# Mutating a minibinder against a Planctomycetia thioesterase

The starting design was a 94-residue minibinder, and its target was a thioesterase from Planctomycetia, possibly a single domain of the full protein.

Target sequence: MGFEVQPGGVGEAHIELKCGSHLHNPMHRVHGGAIAALADAAMGIAFGRTLLDDEDFSTIEMKVNFLRPVKDGVITAEAKVLERGLRIGFVECTIRNARGKRVATGSCTCTVISN

Starting binder sequence: SRSFSAFLLSIILRLLVALAFGFGGEKDLEKFASRAKSVFPDATIKLEKLSDNEYKFTIEFPDFEAEIYYNRNKNEIRMTSDDFEIILRLDRSE

Backbone model:
């Protein structure tokens, strides 16, 4: 494998989730828990891609802001590691609907665990 | 159905995280199975090679089944079940 260094693959994640009625709360909107879980997964993948083979990580803090309700359709999470220090990382995530509107944002702080 | 919850989705998405770290090449498939089994000790996991560039994993729980397709040409993992579809892109340089 003769790859040149690629800035776009490491520290980033893109997840699409097709939402249906099984994810709805009683008011026929996608549960905030499902949106938060999507953000958590996207940020975890983004940060995990920065780890060395002998490293692991743990999320020590996460915040999600819910900006717009979601009824149906595809939502897309984009996460990016903003800082990756020796022991501490910071990750952000934006979730958009099919019309490109921001439905949620997230951020987290991760700690690197050396094995 | 109302039985599929945010908690179950969270568990499934954590499996997707484990899979993303396992999809470096064919030699990492055993690491994938080990990680998935550690996350879901009660799950049955089956791996099939569909072609030179596509793999299928089936994960069965007592009340739930998901199919996971890895496409090497697209650098993409697609997870499907009756109630949802998740697409993870592994490489964004294109």
């Amino acid at each position: 494998m003769g790859f040149e260094v690629q800035p776009g693959g490491v520290g980033e994640a893109h997840i699409e989730l097709k939402c249906g009625s099984h994810l709805h709360n009683p008011m026929h909107r996608v549960h905030g828990g499902a949106i938060a879980a999507l953000a958590d997964a996207a940020m975890g993948i983004a940060f995990g891609r920065t780890l060395l083979d002998d490293e692991d990580f743990s999320t020590i803090e996460m915040k999600v802001n819910f900006l717009r309700p979601v009824k149906d359709g595809v939502i897309t999470a984009e996460a990016k590691v903003l800082e990756r220090g020796l022991r501490i990382g910071f990750v952000e995530c934006t979730i958009r609907n099919a019309r490109g509107k921001r439905v949620a944002t997230g951020s987290c702080t991760c700690t690197v665990i050396s094995n | 159905s109302r039985s599929f919850s945010a908690f179950l989705l969270s568990i499934i998405l954590r499996l997707l995280v484990a899979l993303a770290f396992g999809f470096g090449g064919e030699k990492d498939l055993e690491k994938f199975a080990s990680r998935a089994k550690s996350v879901f000790p009660d799950a049955t996991i089956k791996l099939e090679k569909l072609s030179d560039n596509e793999y299928k994993f089936t994960i069965e729980f007592p009340d739930f089944e998901a199919e996971i397709y890895y496409n090497r040409n697209k650098n993409e993992i697609r997870m499907t079940s009756d109630d949802f579809e998740i697409i993870l892109r592994l490489d964004r340089s294109e």

All structures and binding outcomes described here were computed, and none was measured.

The binder sat on the target through its first helix and fifth strand. Along the helix, Ala6, Leu9, Leu13, Val17, Ala20 and Phe21 covered a largely nonpolar surface formed by the target's Leu17, Ala34, Ala37, Ala41, Ile45 and Gly48. The strand paired with a target strand, with backbone hydrogen bonds from binder Glu85, Ile87 and Arg89 to target Lys18, Glu16 and His14, respectively. Arg89 also formed a salt bridge with Glu16.

Each step was compared with the parent sequence, meaning the best design up to that point.

## Step 1: Phe21Glu and Arg92Pro

Under the Phe21Glu and Arg92Pro variant, interaction with the target was predicted to be essentially unaffected. Binder Phe21 had rested on target Gly48, whereas the glutamate lay near the like charge of target Asp56. Proline at 92 gave up the arginine's contact with target His14. Neither original side chain appeared essential, and the parent sequence was retained.

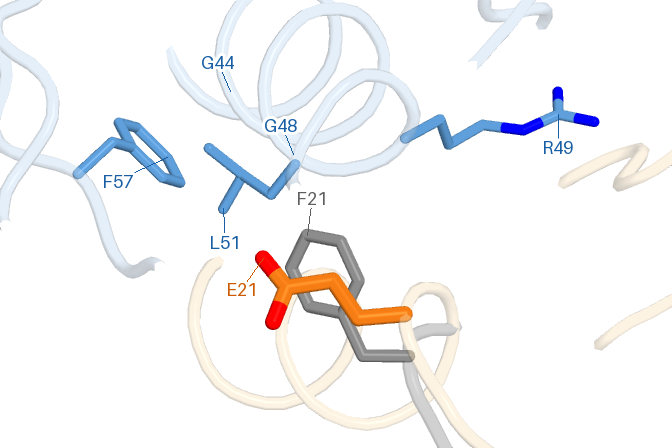
Phe21Glu near target Gly48, Arg49 and Phe57, with the old side chain in gray, the new one in orange and target residues in blue. These views use one predicted model apiece and draw its polar contacts as dashes; the text goes by what most predictions agree on, which may be fewer bonds.

## Step 2: Phe21Asn and Glu60Asp

Built from the same parent sequence, the Phe21Asn and Glu60Asp variant was computed to be neither appreciably stronger nor weaker as a binder. Asparagine took over the contact with target Gly48, while position 60, in the binder's second strand, had no lasting target contact with either acid. Position 21 again seemed to tolerate a polar residue. Neither mutation was kept.

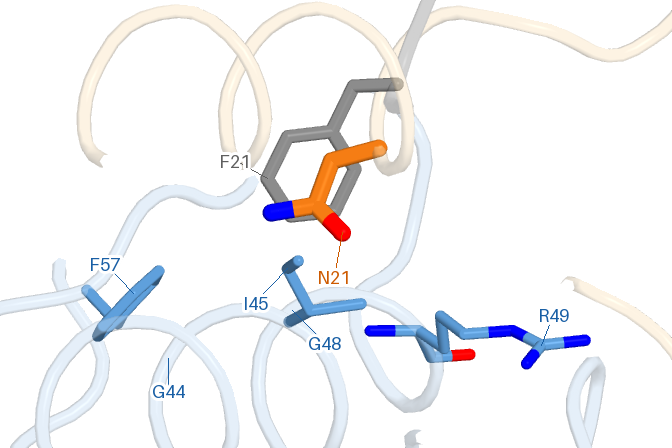
Phe21Asn beside target Ile45, Gly48 and Arg49.

## Step 3: Glu85Lys

With Glu85Lys in place, the binder was predicted to hold the target more loosely. Glu85 had paired through its backbone with target Lys18, but the variant could not be placed reliably on the target. Putting one lysine opposite another may have replaced attraction with repulsion. Glu85 stayed.

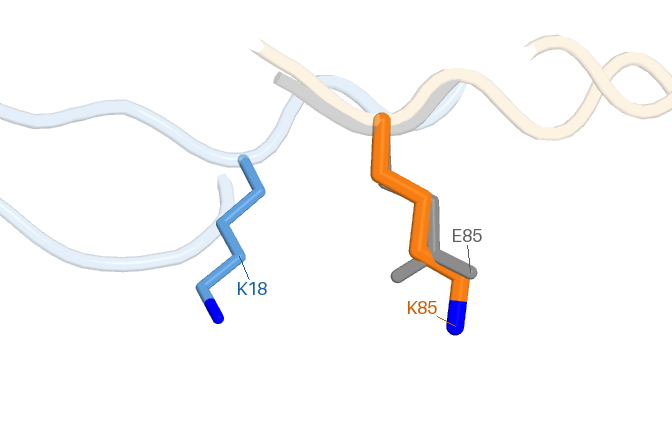
Glu85Lys next to target Lys18.

## Step 4: Arg14Ile

Under Arg14Ile, the modelled interaction was strongly disfavoured. Arg14, in the binder's first helix, had only grazed target Asp40, yet no dependable binding arrangement emerged without it. So light a contact hardly explained the loss, although the arginine may have offered a longer-range attraction to the aspartate or supported the binder's fold. The mutation was discarded.

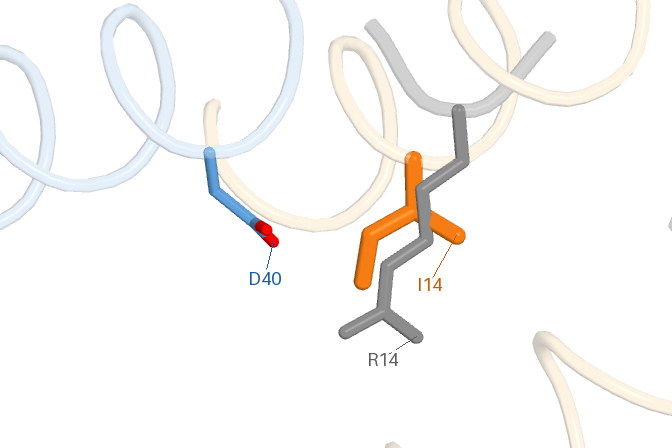
Arg14Ile near target Asp40.

## Step 5: Ala6Leu and Phe23Asp

The variant combining Ala6Leu and Phe23Asp was predicted to be a far stronger binder than the parent sequence. Ala6 had reached only target Ala34, whereas leucine also reached Leu23, His31 and Gly33. Binder position 23, in a loop, made no persistent target contact before or after. Elsewhere, binder Arg2 met target Pro26 and binder Phe84 met target Leu23, while binder Ala20 lost touch with Ile45.

Leucine plausibly filled nonpolar space that alanine had left empty, but the gain could not be assigned to either mutation alone. Both entered the parent sequence.

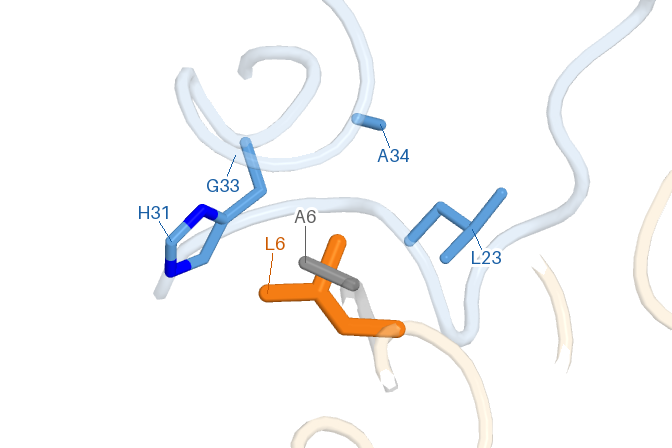
Ala6Leu among target Leu23, His31, Gly33 and Ala34.

## Step 6: Leu6Asp

Once Leu6Asp was introduced, the binder was expected to bind far more loosely. Of the leucine's target partners, aspartate kept only Gly33. The binder also lost the contacts of Arg2 with Pro26 and Arg89 with His14, along with the backbone hydrogen bond from Leu90 to Arg49. A short, charged side chain probably covered this patch poorly and was costly to remove from water. Leu6 remained.

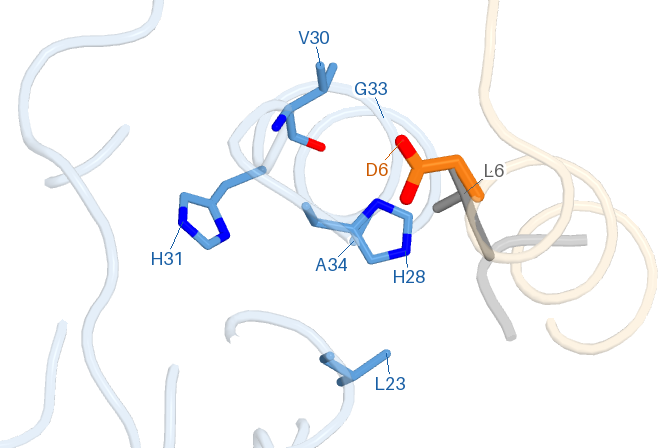
Leu6Asp with target Leu23, His31, Gly33 and Ala34.

## Step 7: Ala20Phe

Under Ala20Phe, interaction with the target was computed to be heavily disfavoured. Neither side chain made a stable target contact at this helix position, but binder Arg2, Ser5 and Arg89 lost their packing against target Pro26, His22 and His14, respectively. The effect therefore seemed indirect, perhaps because the ring disturbed the helix's fit within the binder. Alanine was retained.

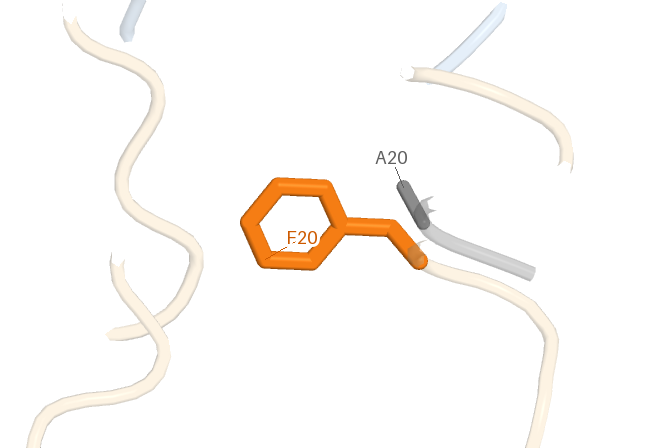
Ala20Phe, with no target residue near enough to be drawn.

## Step 8: Glu85Phe

The Glu85Phe variant was much the weaker binder in prediction. In this parent sequence, Glu85 both paired with the backbone of target Lys18 and leaned against that residue. With phenylalanine, the placement of the binder became uncertain. Since neutral and positive replacements had both fared worse, a negative charge beside Lys18 was a likely advantage. Glutamate was kept.

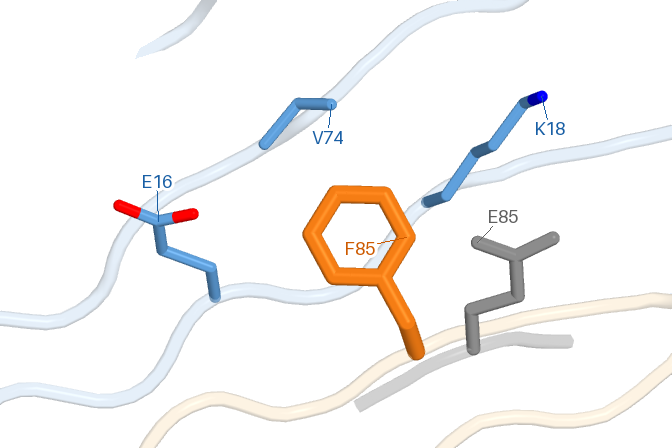
Glu85Phe near target Glu16, Lys18 and Val74.

## Step 9: Val17Ser

Once Val17Ser was adopted, the binder was predicted to bind more tightly. Valine, in the first helix, had touched target Ala41 and Ile45, while serine touched only Ile45. The contacts alone did not account for the gain, though removing a beta-branched side chain may have let the helix settle more comfortably. Ser17 joined the parent sequence.

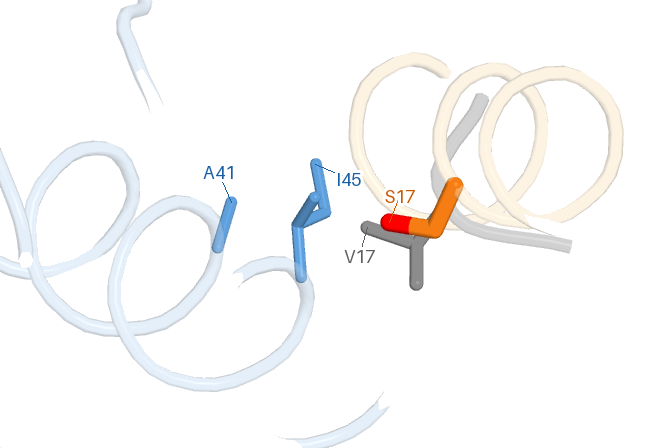
Val17Ser facing target Ala41 and Ile45.

## Step 10: Arg2Lys

Under Arg2Lys, the predicted interaction was sharply disfavoured. Arg2, at the start of the helix, had hydrogen-bonded to the backbone of target His24 and lain along His24, Asn25 and Pro26. Lysine held none of these contacts, and the binder shifted. Binder Ser5 and Leu6 left target Leu23, and Asp83 lost its backbone pairing with target Gly20.

The binder gained a hydrogen bond from Ser5 to the His22 backbone and contacts of Leu13 with Leu38 and Leu16 with Ile15, but these evidently did not compensate. Preserving the positive charge was not enough, and the mutation was dropped.

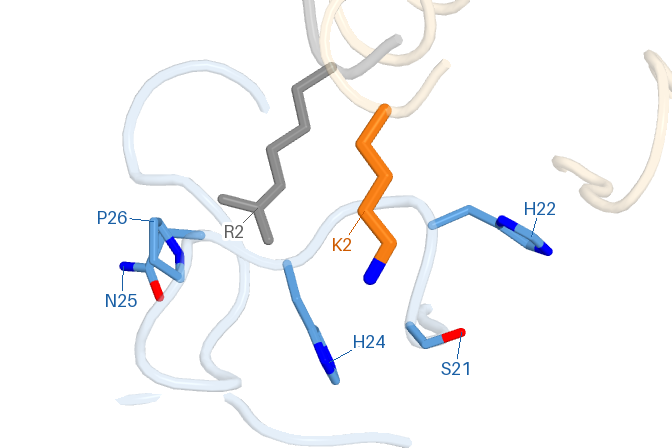
Arg2Lys beside target His24, Asn25 and Pro26.

## Step 11: Leu90Glu

Compared with the parent sequence, the Leu90Glu variant was modelled as a far weaker binder. Leu90, in the loop after the fifth strand, had only brushed target Arg49. Glutamate might have been expected to attract that arginine, but the variant yielded no trustworthy docking arrangement. The faint original contact left the cause unclear, and leucine stayed.

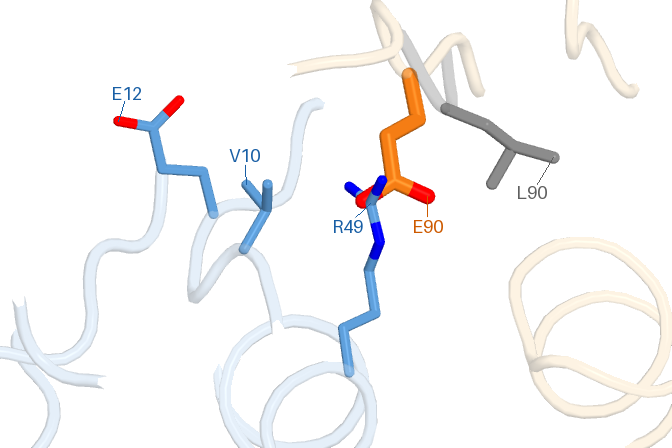
Leu90Glu laid onto the earlier design's pose, near target Val10, Glu12 and Arg49.

## Step 12: Arg2Pro

With Arg2Pro adopted, the binder was expected to grip the target more tightly. The arginine's hydrogen bond and packing gave way to glancing contacts with target His22, Leu23 and His24. Arginine's interactions were thus dispensable, so their loss could not by itself explain the lysine result. Proline is often well suited to the first turn of a helix and may have steadied this end of the binder in a way lysine could not. It was carried forward.

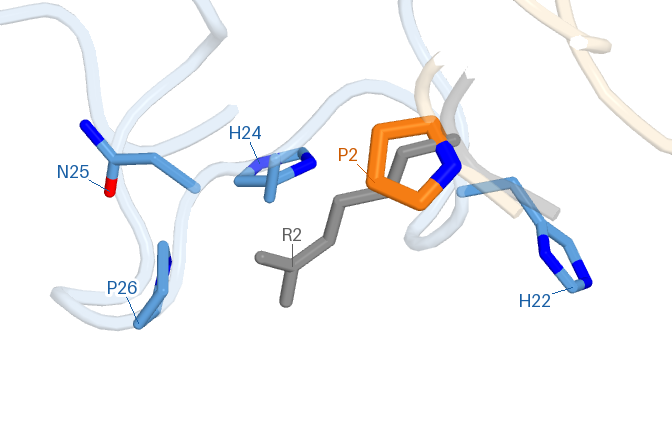
Arg2Pro beside target His22, His24, Asn25 and Pro26.

## Step 13: Leu90Val

Under Leu90Val, the computed interaction was disfavoured. Leu90 now had a backbone hydrogen bond to target Arg49, which valine exchanged for packing against that residue. Binder Asp91 gained a backbone hydrogen bond to Arg49, and Arg89 gained a hydrogen bond to His14, so the contacts offered no clear reason for the decline. Taken with the glutamate result, it suggested that leucine's size and nonpolar shape suited this loop. The parent sequence was unchanged.

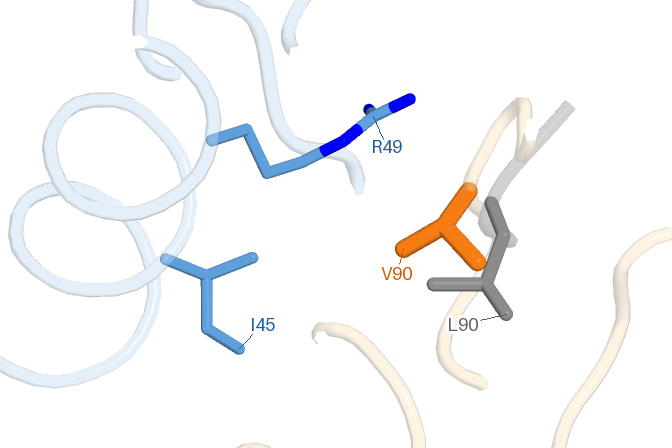
Leu90Val near target Ile45 and Arg49.

## Step 14: Arg92Lys

The Arg92Lys variant was predicted to bind about as well as the parent sequence. Arg92 had been resting on target Val10, and lysine found no regular partner. As in the earlier variant containing Pro92, this position near the binder's end seemed to contribute little. Arginine was left in place.

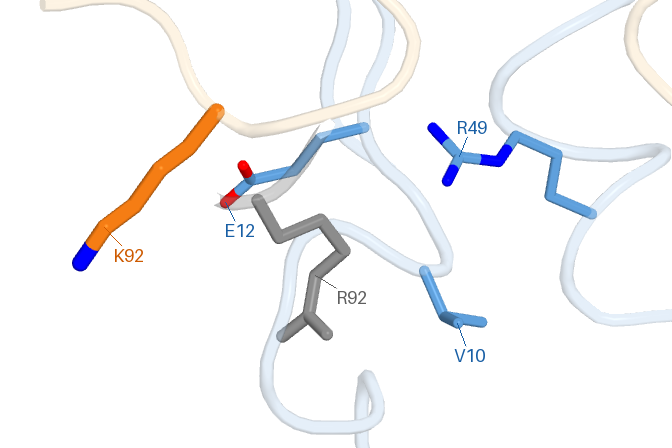
Arg92Lys near target Val10, Glu12 and Arg49.

## Step 15: Phe84Trp

Once Phe84Trp was introduced, the binder was computed to bind much more loosely. Phe84, in the fifth strand, had sat against target Leu23, whereas tryptophan lay on His22 and the binder moved. New contacts joined binder Glu85 and Ile86 to His22, and Leu13 to target Leu38. However, as with Arg2Lys, Ser5 and Leu6 parted from Leu23 and Asp83 lost its pairing with Gly20. The larger ring probably did not fit where helix and strand converged on Leu23. Phenylalanine was retained.

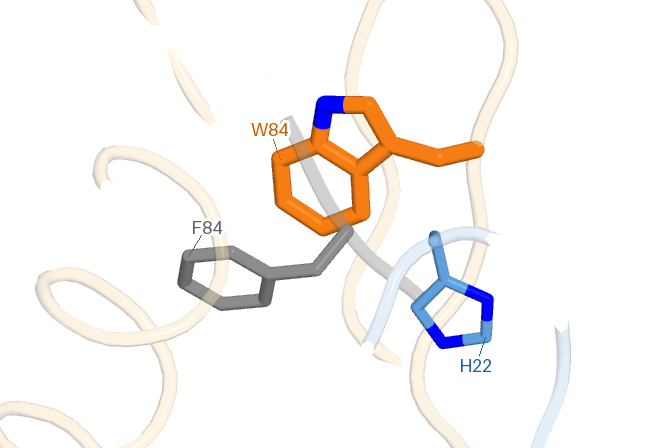
Phe84Trp beside target His22, with the old binder laid onto the new pose.

## Step 16: Ala18Ile

Under Ala18Ile, interaction with the target was predicted to be favoured. Neither residue made sustained contact with the target from this helix position, so the interface did not explain the gain. Better packing within the binder was one possibility. The mutation was kept.

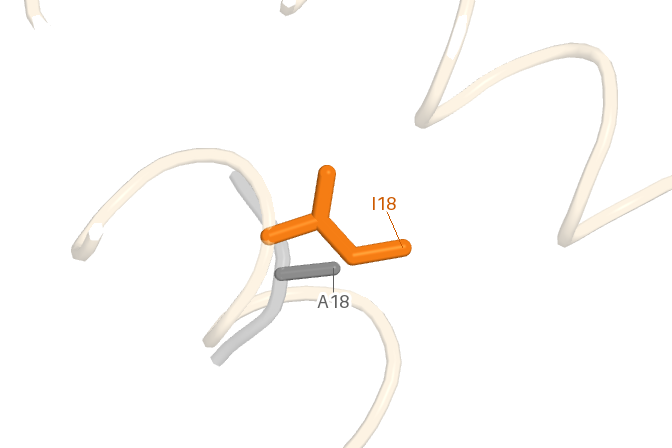
Ala18Ile, with no target residue within drawing range.

## The resulting design

The best design carried Arg2Pro, Ala6Leu, Val17Ser, Ala18Ile and Phe23Asp. It was predicted to bind far better than the starting design, with a confidently modelled interface.

Final binder sequence: SPSFSLFLLSIILRLLSILAFGDGGEKDLEKFASRAKSVFPDATIKLEKLSDNEYKFTIEFPDFEAEIYYNRNKNEIRMTSDDFEIILRLDRSE

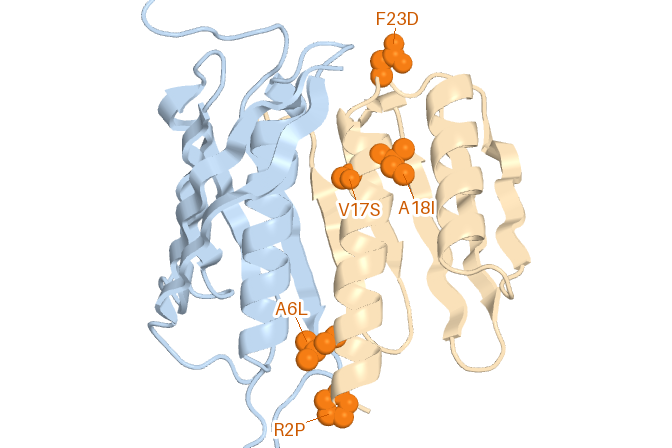
The whole final complex, with the target in pale blue, the binder in pale orange and side chains that differ from the start as orange spheres.

## What the target wants from a binder

The predictions favoured a helix laid over the target's nonpolar surface, alongside a strand paired with its backbone. On the helix, Leu6 covered target Leu23, His31, Gly33 and Ala34, while Leu9 and Leu13, which were never varied, extended the packing to Ala37 and Ala41. Binder Ser5, Leu6 and Phe84 gathered around target Leu23, and both variants that pulled the helix away from it fared much worse.

The strand segment was held by backbone bonds from binder Asp83, Glu85, Ile87 and Arg89 to target Gly20, Lys18, Glu16 and His14, with Leu88 packed against Ile15 and Ile45. Glutamate was preferred opposite Lys18, and Arg89 kept its salt bridge to Glu16.

The predictions also favoured proline at binder position 2, arginine at 14, serine at 17, isoleucine at 18 and leucine at 90, although the contacts explained these preferences poorly. Positions 21 and 92 appeared tolerant when tested, despite touching the target in the final model. The changes to avoid were lysine at 2, aspartate at 6, isoleucine at 14, phenylalanine at 20, tryptophan at 84, lysine or phenylalanine at 85, and glutamate or valine at 90.